# Fitting a nanobody to a NIPSNAP domain protein

The surface this nanobody covers is mostly helical, with a short stretch of strand and some loop beside it. It belongs to a NIPSNAP domain-containing protein from Actinomycetes, and it mixes hydrophobic side chains with acidic ones. All structures and binding effects here are computed predictions, not experimental findings.

Target sequence: MAEYMLAQLRLRYGFATLERYNATMPLVRDLFESQGIRLRHGVVTRVGPLFEAWNLWEIEDQGHVARAFAALASSPSPEFETVAQALDEIVVSEDVRYLESLPFSPV

Starting nanobody: QLQLVESGGGLVQAGGSLRLSCTASGSTGTMGWFRQGPGKEREFVASITRFLGFAYYVDSVKGRFTISRDNAKNTLYLQMNSLKSEDTAVYYCAAKELGGGSEYAHWGKGTRVTVSS

Computed backbone of the complex, before any changes:
Amino acid sequence: MAEYMLAQLRLRYGFATLERYNATMPLVRDLFESQGIRLRHGVVTRVGPLFEAWNLWEIEDQGHVARAFAALASSPSPEFETVAQALDEIVVSEDVRYLESLPFSPV
Amino acid sequence: QLQLVESGGGLVQAGGSLRLSCTASGSTGTMGWFRQGPGKEREFVASITRFLGFAYYVDSVKGRFTISRDNAKNTLYLQMNSLKSEDTAVYYCAAKELGGGSEYAHWGKGTRVTVSS
Repeated sequence: MAEYMLAQLRLRYGFATLERYNATMPLVRDLFESQGIRLRHGVVTRVGPLFEAWNLWEIEDQGHVARAFAALASSPSPEFETVAQALDEIVVSEDVRYLESLPFSPV
Repeated sequence: QLQLVESGGGLVQAGGSLRLSCTASGSTGTMGWFRQGPGKEREFVASITRFLGFAYYVDSVKGRFTISRDNAKNTLYLQMNSLKSEDTAVYYCAAKELGGGSEYAHWGKGTRVTVSS
């Protein structure tokens, strides 16, 4: 049974914001992956609320994200500082959900 | 308008500890603490980002001060340990707009910290 964290982000309106988001998220992915948190899907709306992005992260348990942040913060890299600053400048809101897979899920 | 209200200031002996709090009336981006000592310009003390919680400190307080935030309560904290007379100042809470630029747009009225020898 797989566990997930879904981050639903609303970004500042604008193409430049989406470009910055696309440049920033590979760094976030690599940082989380170093802590065992794997990005399964990153998507953005094509129809519906524009400049809304969803990231589905595979995790071990609900405490995994907090432990990852603690580890990254204890010896922060220049990449961690860069992405933390960028996200505060482009993300307007975030909703987080903790999820588990259902039996019919292909993965 | 976003309001920031500091608390926790007071008189403490050198080597002692204080914990400052700042409650915001709404959601913020990066939050920080600044201080202004007698006859000095306001200086940066510490900041913490909203989404990843990256904390930054001025060198003079590293290892002694710890910044933290509780986003559910819209509250910023500064734990100050091993206080020195040089830490005597009015401490200001500041916040950036959520999803905004690099400037601190909102400021509290400050809370006074006095460290006696």

Residues are numbered sequentially along each chain, not by an antibody scheme. At the start, target D88 is a hydrogen-bonding hub for binder T30, R50, F51 and G99. Binder F51 also lies against the target's strand, while binder L52 and F54 cover the helical surface around target F80 and A84. This design is the first running best, and each mutant is made from, and compared with, the running best of the moment.

Mutant 1. In the model, do F51->G and G99->F tighten or loosen the complex? Prediction: They loosen it greatly. No reliable pose emerges. Glycine removes the ring that rests on target D88, V91 and E94, while phenylalanine may crowd a spot where the binder backbone bonds to target R12 and D88. Either edit could be responsible.

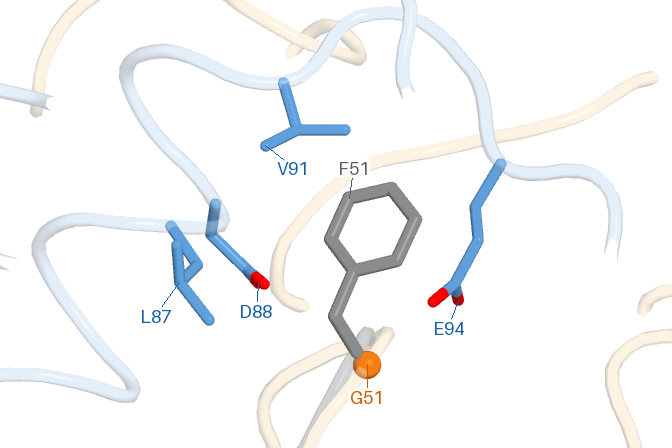
F51->G laid onto the earlier pose near target L87, D88, V91 and E94, with the old side chain gray, the new one orange and target residues blue. Dashes in these pictures mark polar contacts in a single prediction; the text goes by what most predictions agree on, which may be fewer bonds.

Mutant 2. With G29->N and L52->Y, would you call the result a stronger or weaker binder? Prediction: Much weaker. Binder G29 only grazes target D88, but binder L52 nestles among target F69, F80, V83, A84 and L87. Tyrosine's hydroxyl may suit that oily pocket poorly, though the mutant has no dependable pose to confirm it.

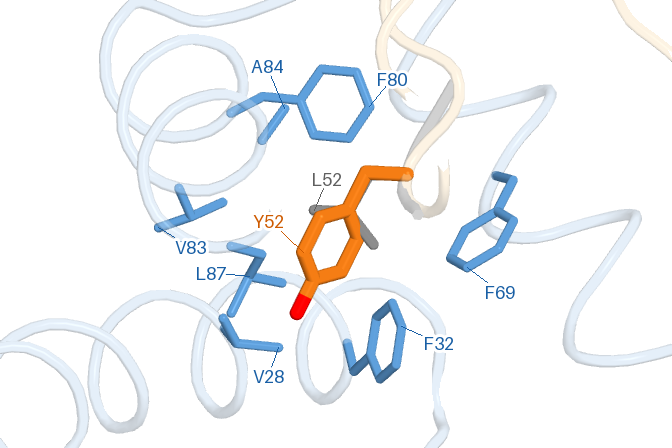
L52->Y laid onto the earlier pose, among target F69, F80, V83, A84 and L87.

Mutant 3. Does the R50->M, G100->S variant show enhanced affinity over the running best? Prediction: No, diminished. Binder M50 keeps the backbone hydrogen bond to target D88, and serine, like the glycine before it, only brushes target R12, D88 and E89. The contacts leave this loss unexplained.

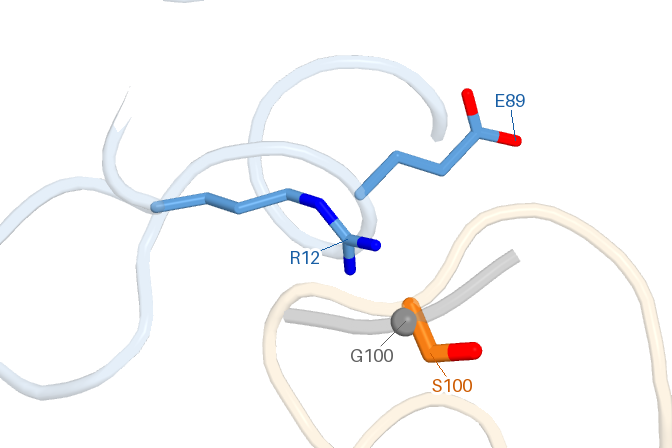
G100->S beside target R12 and E89.

Mutant 4. Pick the word for binding after F51->Y and G99->H: stronger or weaker? Prediction: Weaker, by a wide margin. The model cannot place this binder with confidence. The ring at binder position 51 survives, so the trouble may be its added hydroxyl near target V91, or histidine's bulk where glycine approaches target R12 and D88.

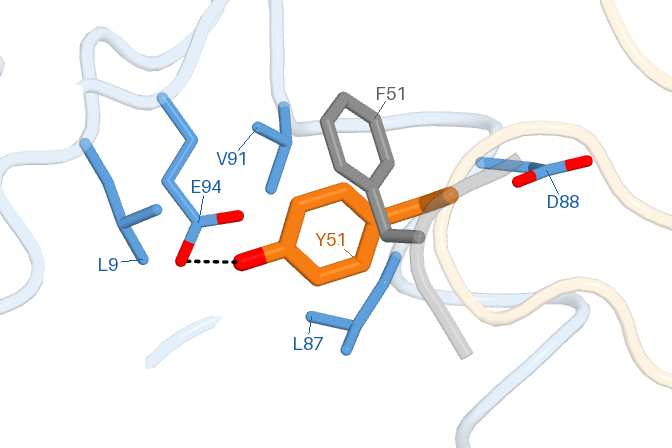
F51->Y with target L9, L87, D88, V91 and E94.

Mutant 5. True or false: R50->H with F54->N would cost the binder some of its binding. Prediction: False; binding is retained. Binder H50 still bonds to target D88 through its backbone. Asparagine holds on to target F80 and A84 but gives up P76 and E81, and binder T49 slips off target D88. A ring at binder position 54 seems dispensable, but with no gain, neither edit is kept.

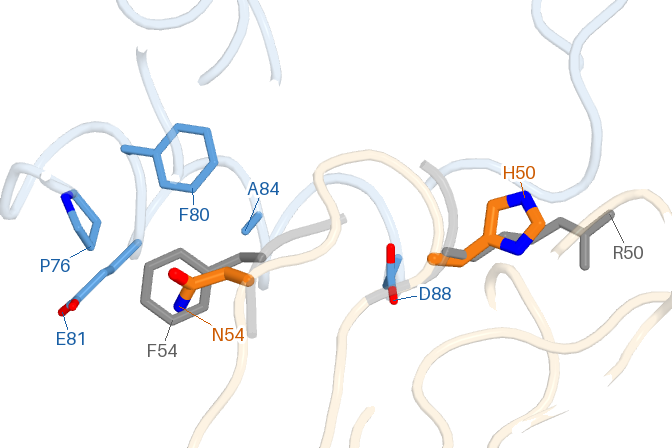
F54->N and R50->H with target P76, F80, E81, A84 and D88.

Mutant 6. Do R50->K and F54->Y tighten or loosen the modelled complex? Prediction: Neither; it is about the same. Lysine preserves the backbone bond to target D88. Tyrosine covers the same surface as phenylalanine and adds a hydrogen bond to target E81, while binder T49 picks up target Q85. These additions bring no net benefit, so the starting design stays.

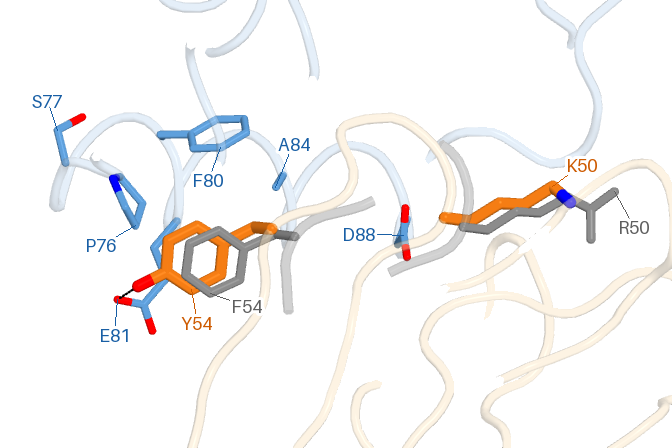
F54->Y and R50->K with target P76, F80, E81, A84 and D88.

Mutant 7. Would T49->H and R50->H make a stronger or weaker binder? Prediction: Far weaker. There is no trustworthy pose to inspect. Since mutant 5 tolerates binder H50, suspicion falls on position 49, where a histidine ring may not fit the space threonine occupies against target A84 and D88.

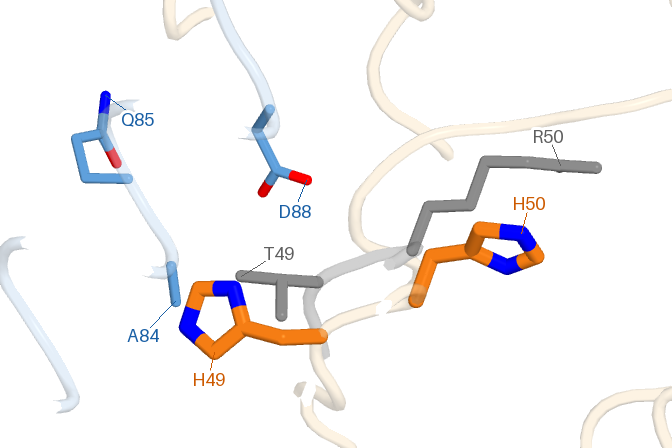
T49->H and R50->H near target A84, Q85 and D88.

Mutant 8. Do T49->L and L52->G enhance affinity over the running best? Prediction: No, it is sharply diminished. Binder L49 rests on target A84 and Q85, but binder G52 merely skims target A73 and F80, vacating the hydrophobic pocket. Binder F51 and G99 also lose their backbone bonds to target D88. The empty pocket is a plausible cause, though the edits are not separated.

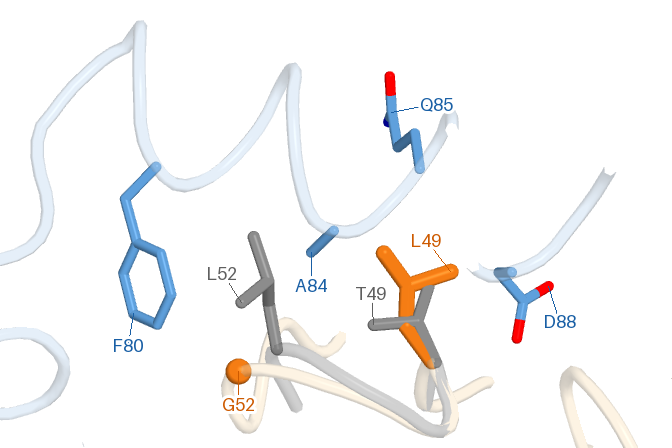
L52->G and T49->L, with the old binder laid onto the new pose, near target F80, A84, Q85 and D88.

Mutant 9. Which word fits binding after F54->Y and Y56->M: stronger or weaker? Prediction: Stronger. Binder Y54 keeps its packing and again donates a hydrogen bond to target E81. Binder position 56, previously without a steady contact, now lightly touches target E81 and Q85. The same hydrogen bond accompanies no gain in mutant 6, so it cannot simply take the credit. Both edits enter the running best.

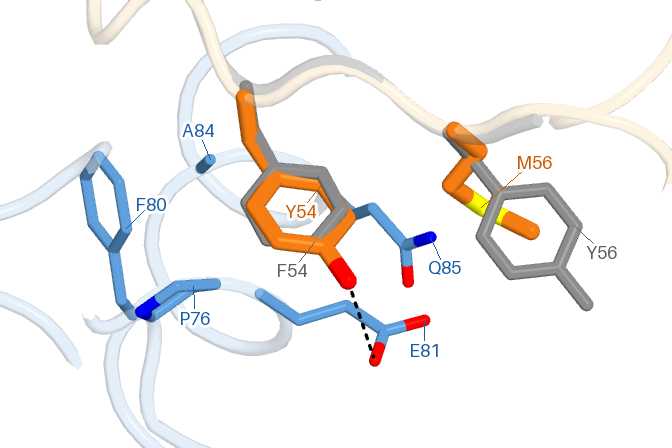
F54->Y and Y56->M with target P76, F80, E81, A84 and Q85.

Mutant 10. True or false: Y54->F with G100->S would sacrifice some binding. Prediction: False; binding holds about level. Phenylalanine keeps the packing but drops the hydrogen bond to target E81, while binder S100 gains a backbone-to-backbone bond with target E89. The changes may cancel, or both may matter little. Neither is carried forward.

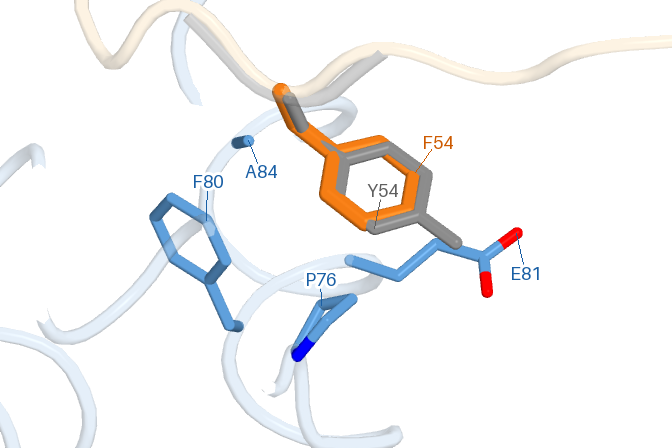
Y54->F against target P76, F80, E81 and A84.

Mutant 11. In the model, is the complex tighter or looser with T49->S and G100->N? Prediction: Looser. Serine lacks threonine's methyl group and keeps target A84 while losing Q85. Asparagine makes only the same glancing contacts as glycine with target R12, D88 and E89. Thinner packing may contribute, as may the loss of glycine's flexibility.

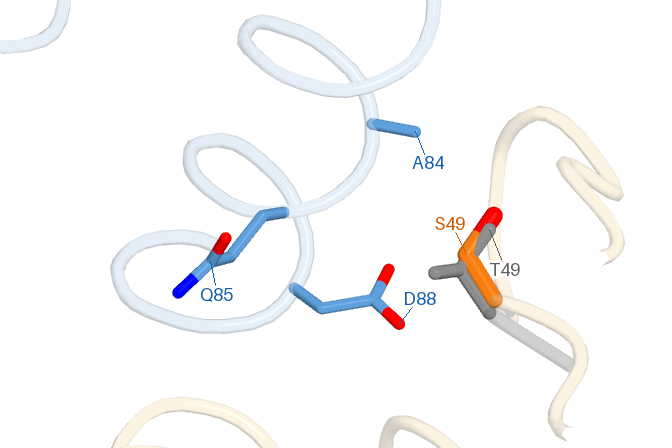
T49->S beside target A84, Q85 and D88.

Mutant 12. If F51->Q and G99->Q were made, would the binder be stronger or weaker? Prediction: Much weaker. No convincing pose is found. One glutamine replaces the ring lying on target V91, and the other a glycine whose backbone bonds to target R12, D88 and V91. As in mutants 1 and 4, these positions change together, so the blame cannot be divided.

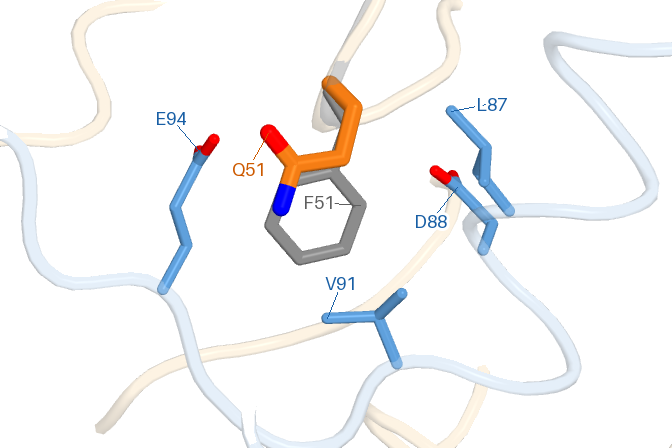
F51->Q laid onto the earlier pose, near target L87, D88, V91 and E94.

Mutant 13. Does the R50->Y, M56->Y variant have higher affinity than the running best? Prediction: Yes, enhanced. Binder Y50 makes the familiar backbone bond to target D88, and the restored Y56 settles against target E81, which methionine hardly reaches. Binder L98 gains contact with target D88, while binder L52 loses target L87. The interface appears to shift a little, with neither edit clearly responsible. Both are kept.

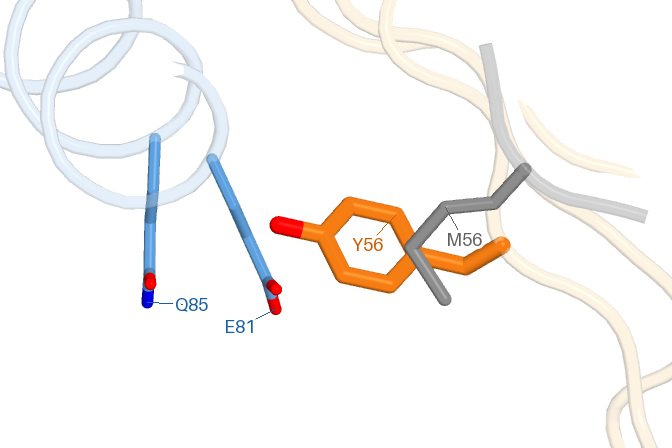
M56->Y next to target E81 and Q85.

Mutant 14. Choose the word for binding with L52->W and Y56->F: stronger or weaker? Prediction: Stronger. Tryptophan retains target F69, F80, V83 and A84, recovers L87 and extends to L31 and F32. Binder F56 stays on target E81. Binder K96 gains a salt bridge with target E89, and binder F51 trades target E94 for S93. A large, mostly nonpolar ring filling the pocket is the likeliest explanation, though it is not tested alone. Both edits join the running best.

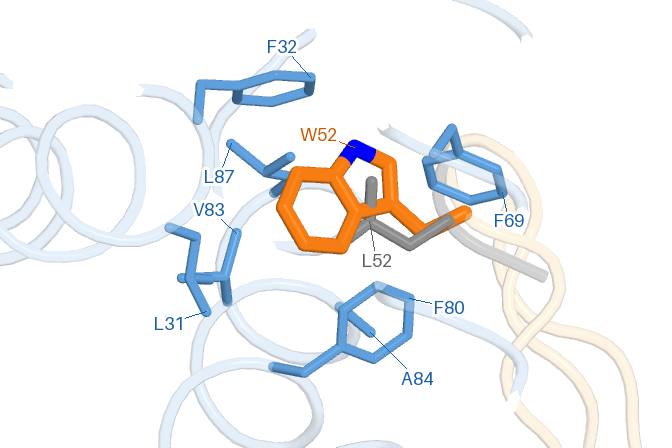
L52->W among target L31, F32, F69, F80, V83, A84 and L87.

Mutant 15. True or false: T49->S and F56->D would cost the binder some of its grip. Prediction: True, some binding is lost. Serine still touches target A84, but aspartate loses contact with target E81, perhaps because like charges repel. Binder W52 also lets go of target A84, and the salt bridge to target E89 disappears.

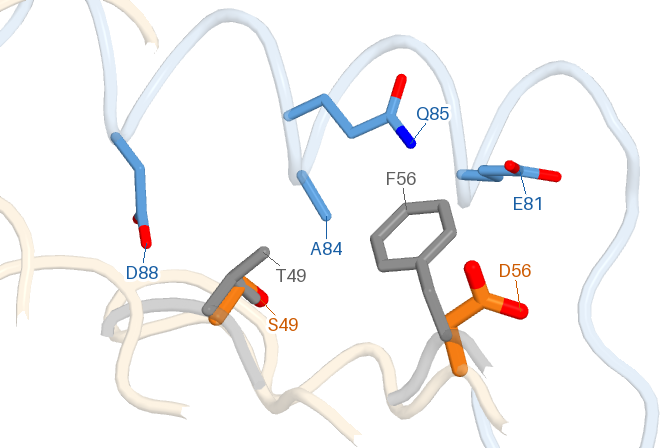
T49->S and F56->D with target E81, A84, Q85 and D88.

Mutant 16. Do F51->M and W52->Y tighten or loosen the computed complex? Prediction: They loosen it severely. Methionine keeps most of phenylalanine's contacts, but tyrosine loses target L31, F32, F80 and V83, holding only F69, A84 and L87. Together with mutant 2, this suggests that being aromatic is not enough for this pocket.

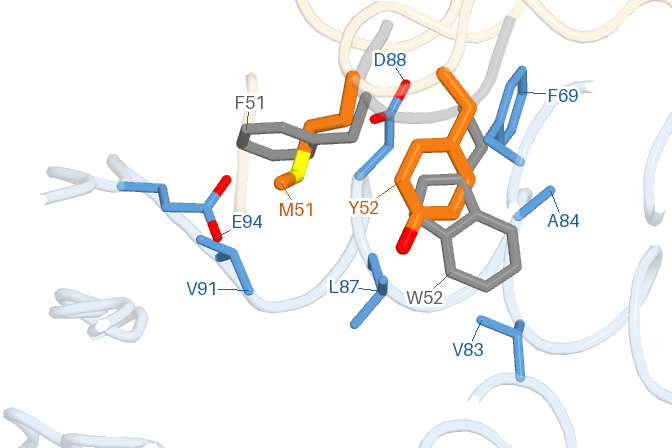
W52->Y and F51->M with target F69, A84, L87, D88, V91 and E94.

Mutant 17. Would you expect a stronger or weaker binder from Y50->D and F51->L? Prediction: Weaker. Both backbone bonds to target D88 survive. Leucine keeps target L87 and V91 but no longer lies against D88 or S93, and binder L98 also leaves target D88. Reduced packing could explain the loss, as could a new negative charge near that acidic residue.

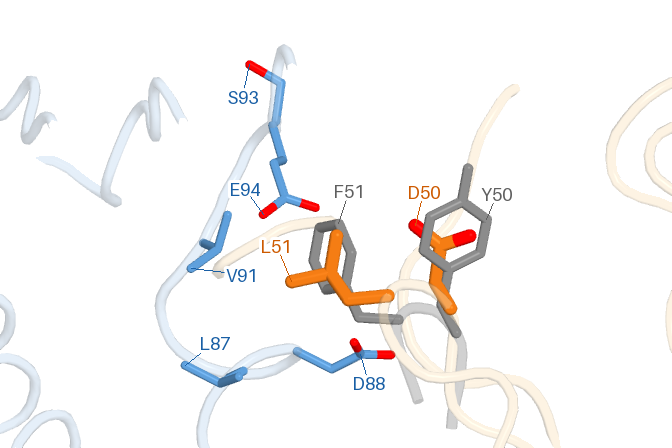
F51->L and Y50->D with target L87, D88, V91, S93 and E94.

Mutant 18. Is affinity enhanced over the running best by T49->H and F51->S? Prediction: No, greatly diminished. The model settles on no clear pose. Histidine beside target A84 echoes mutant 7, and a small polar serine is unlikely to replace a ring spanning target L87, D88, V91 and S93.

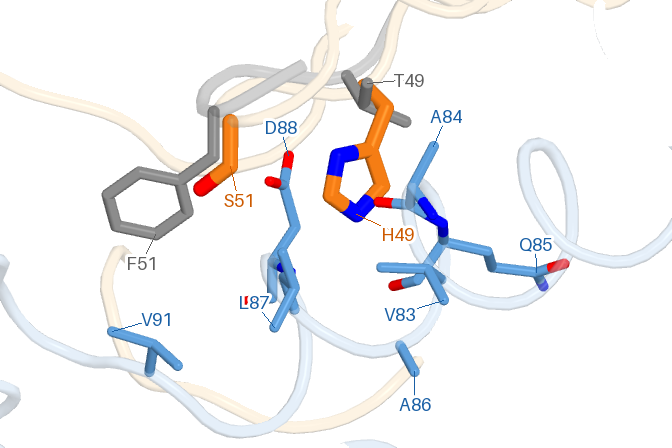
F51->S and T49->H laid onto the earlier pose, near target A84, Q85, L87, D88 and V91.

Mutant 19. Stronger or weaker: which describes binding after F51->V and W52->I? Prediction: Far weaker. Valine loses target S93, isoleucine falls short of target L31 and F32, and binder G101 loses its backbone bond to target E89. Both replacements are hydrophobic, so size and shape probably matter too.

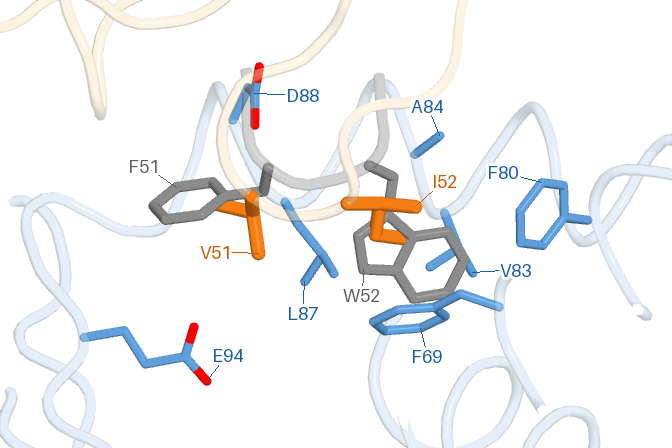
W52->I and F51->V with target F69, F80, V83, A84, L87 and D88.

The best design overall is mutant 14, which differs from the start by R50->Y, L52->W, F54->Y and Y56->F. It is predicted to bind far better than the starting nanobody, with a confidently modelled interface.

Final sequence: QLQLVESGGGLVQAGGSLRLSCTASGSTGTMGWFRQGPGKEREFVASITYFWGYAFYVDSVKGRFTISRDNAKNTLYLQMNSLKSEDTAVYYCAAKELGGGSEYAHWGKGTRVTVSS

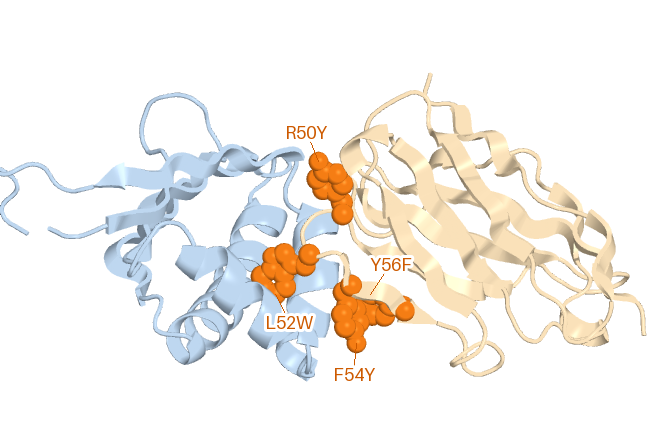
The whole final complex, with the target pale blue, the binder pale orange and side chains that differ from the start as orange spheres.

For this target, the predictions favor large hydrophobic side chains beside a network of backbone hydrogen bonds. Tryptophan at binder position 52 reaches across the pocket to target L31 and F32, and phenylalanine at binder position 51 covers target L87, D88, V91 and S93. Binder T30, Y50, F51 and G99 all hydrogen-bond to target D88. The binder's glycines at 99 to 101 add backbone bonds to target R12, E89 and V91, and binder K96 pairs with target E89.

Around that core, the model prefers threonine at binder position 49, against target A84, and an uncharged side chain such as phenylalanine at 56, beside target E81. Binder positions 50 and 54 both end as tyrosine but look more forgiving.

Because the edits come in pairs, the warnings are inferences. The predictions argue against replacing binder F51, putting tyrosine or a smaller side chain in place of W52, enlarging or trimming T49, adding bulk at G99, and bringing aspartate to binder positions 50 or 56 on this already acidic surface.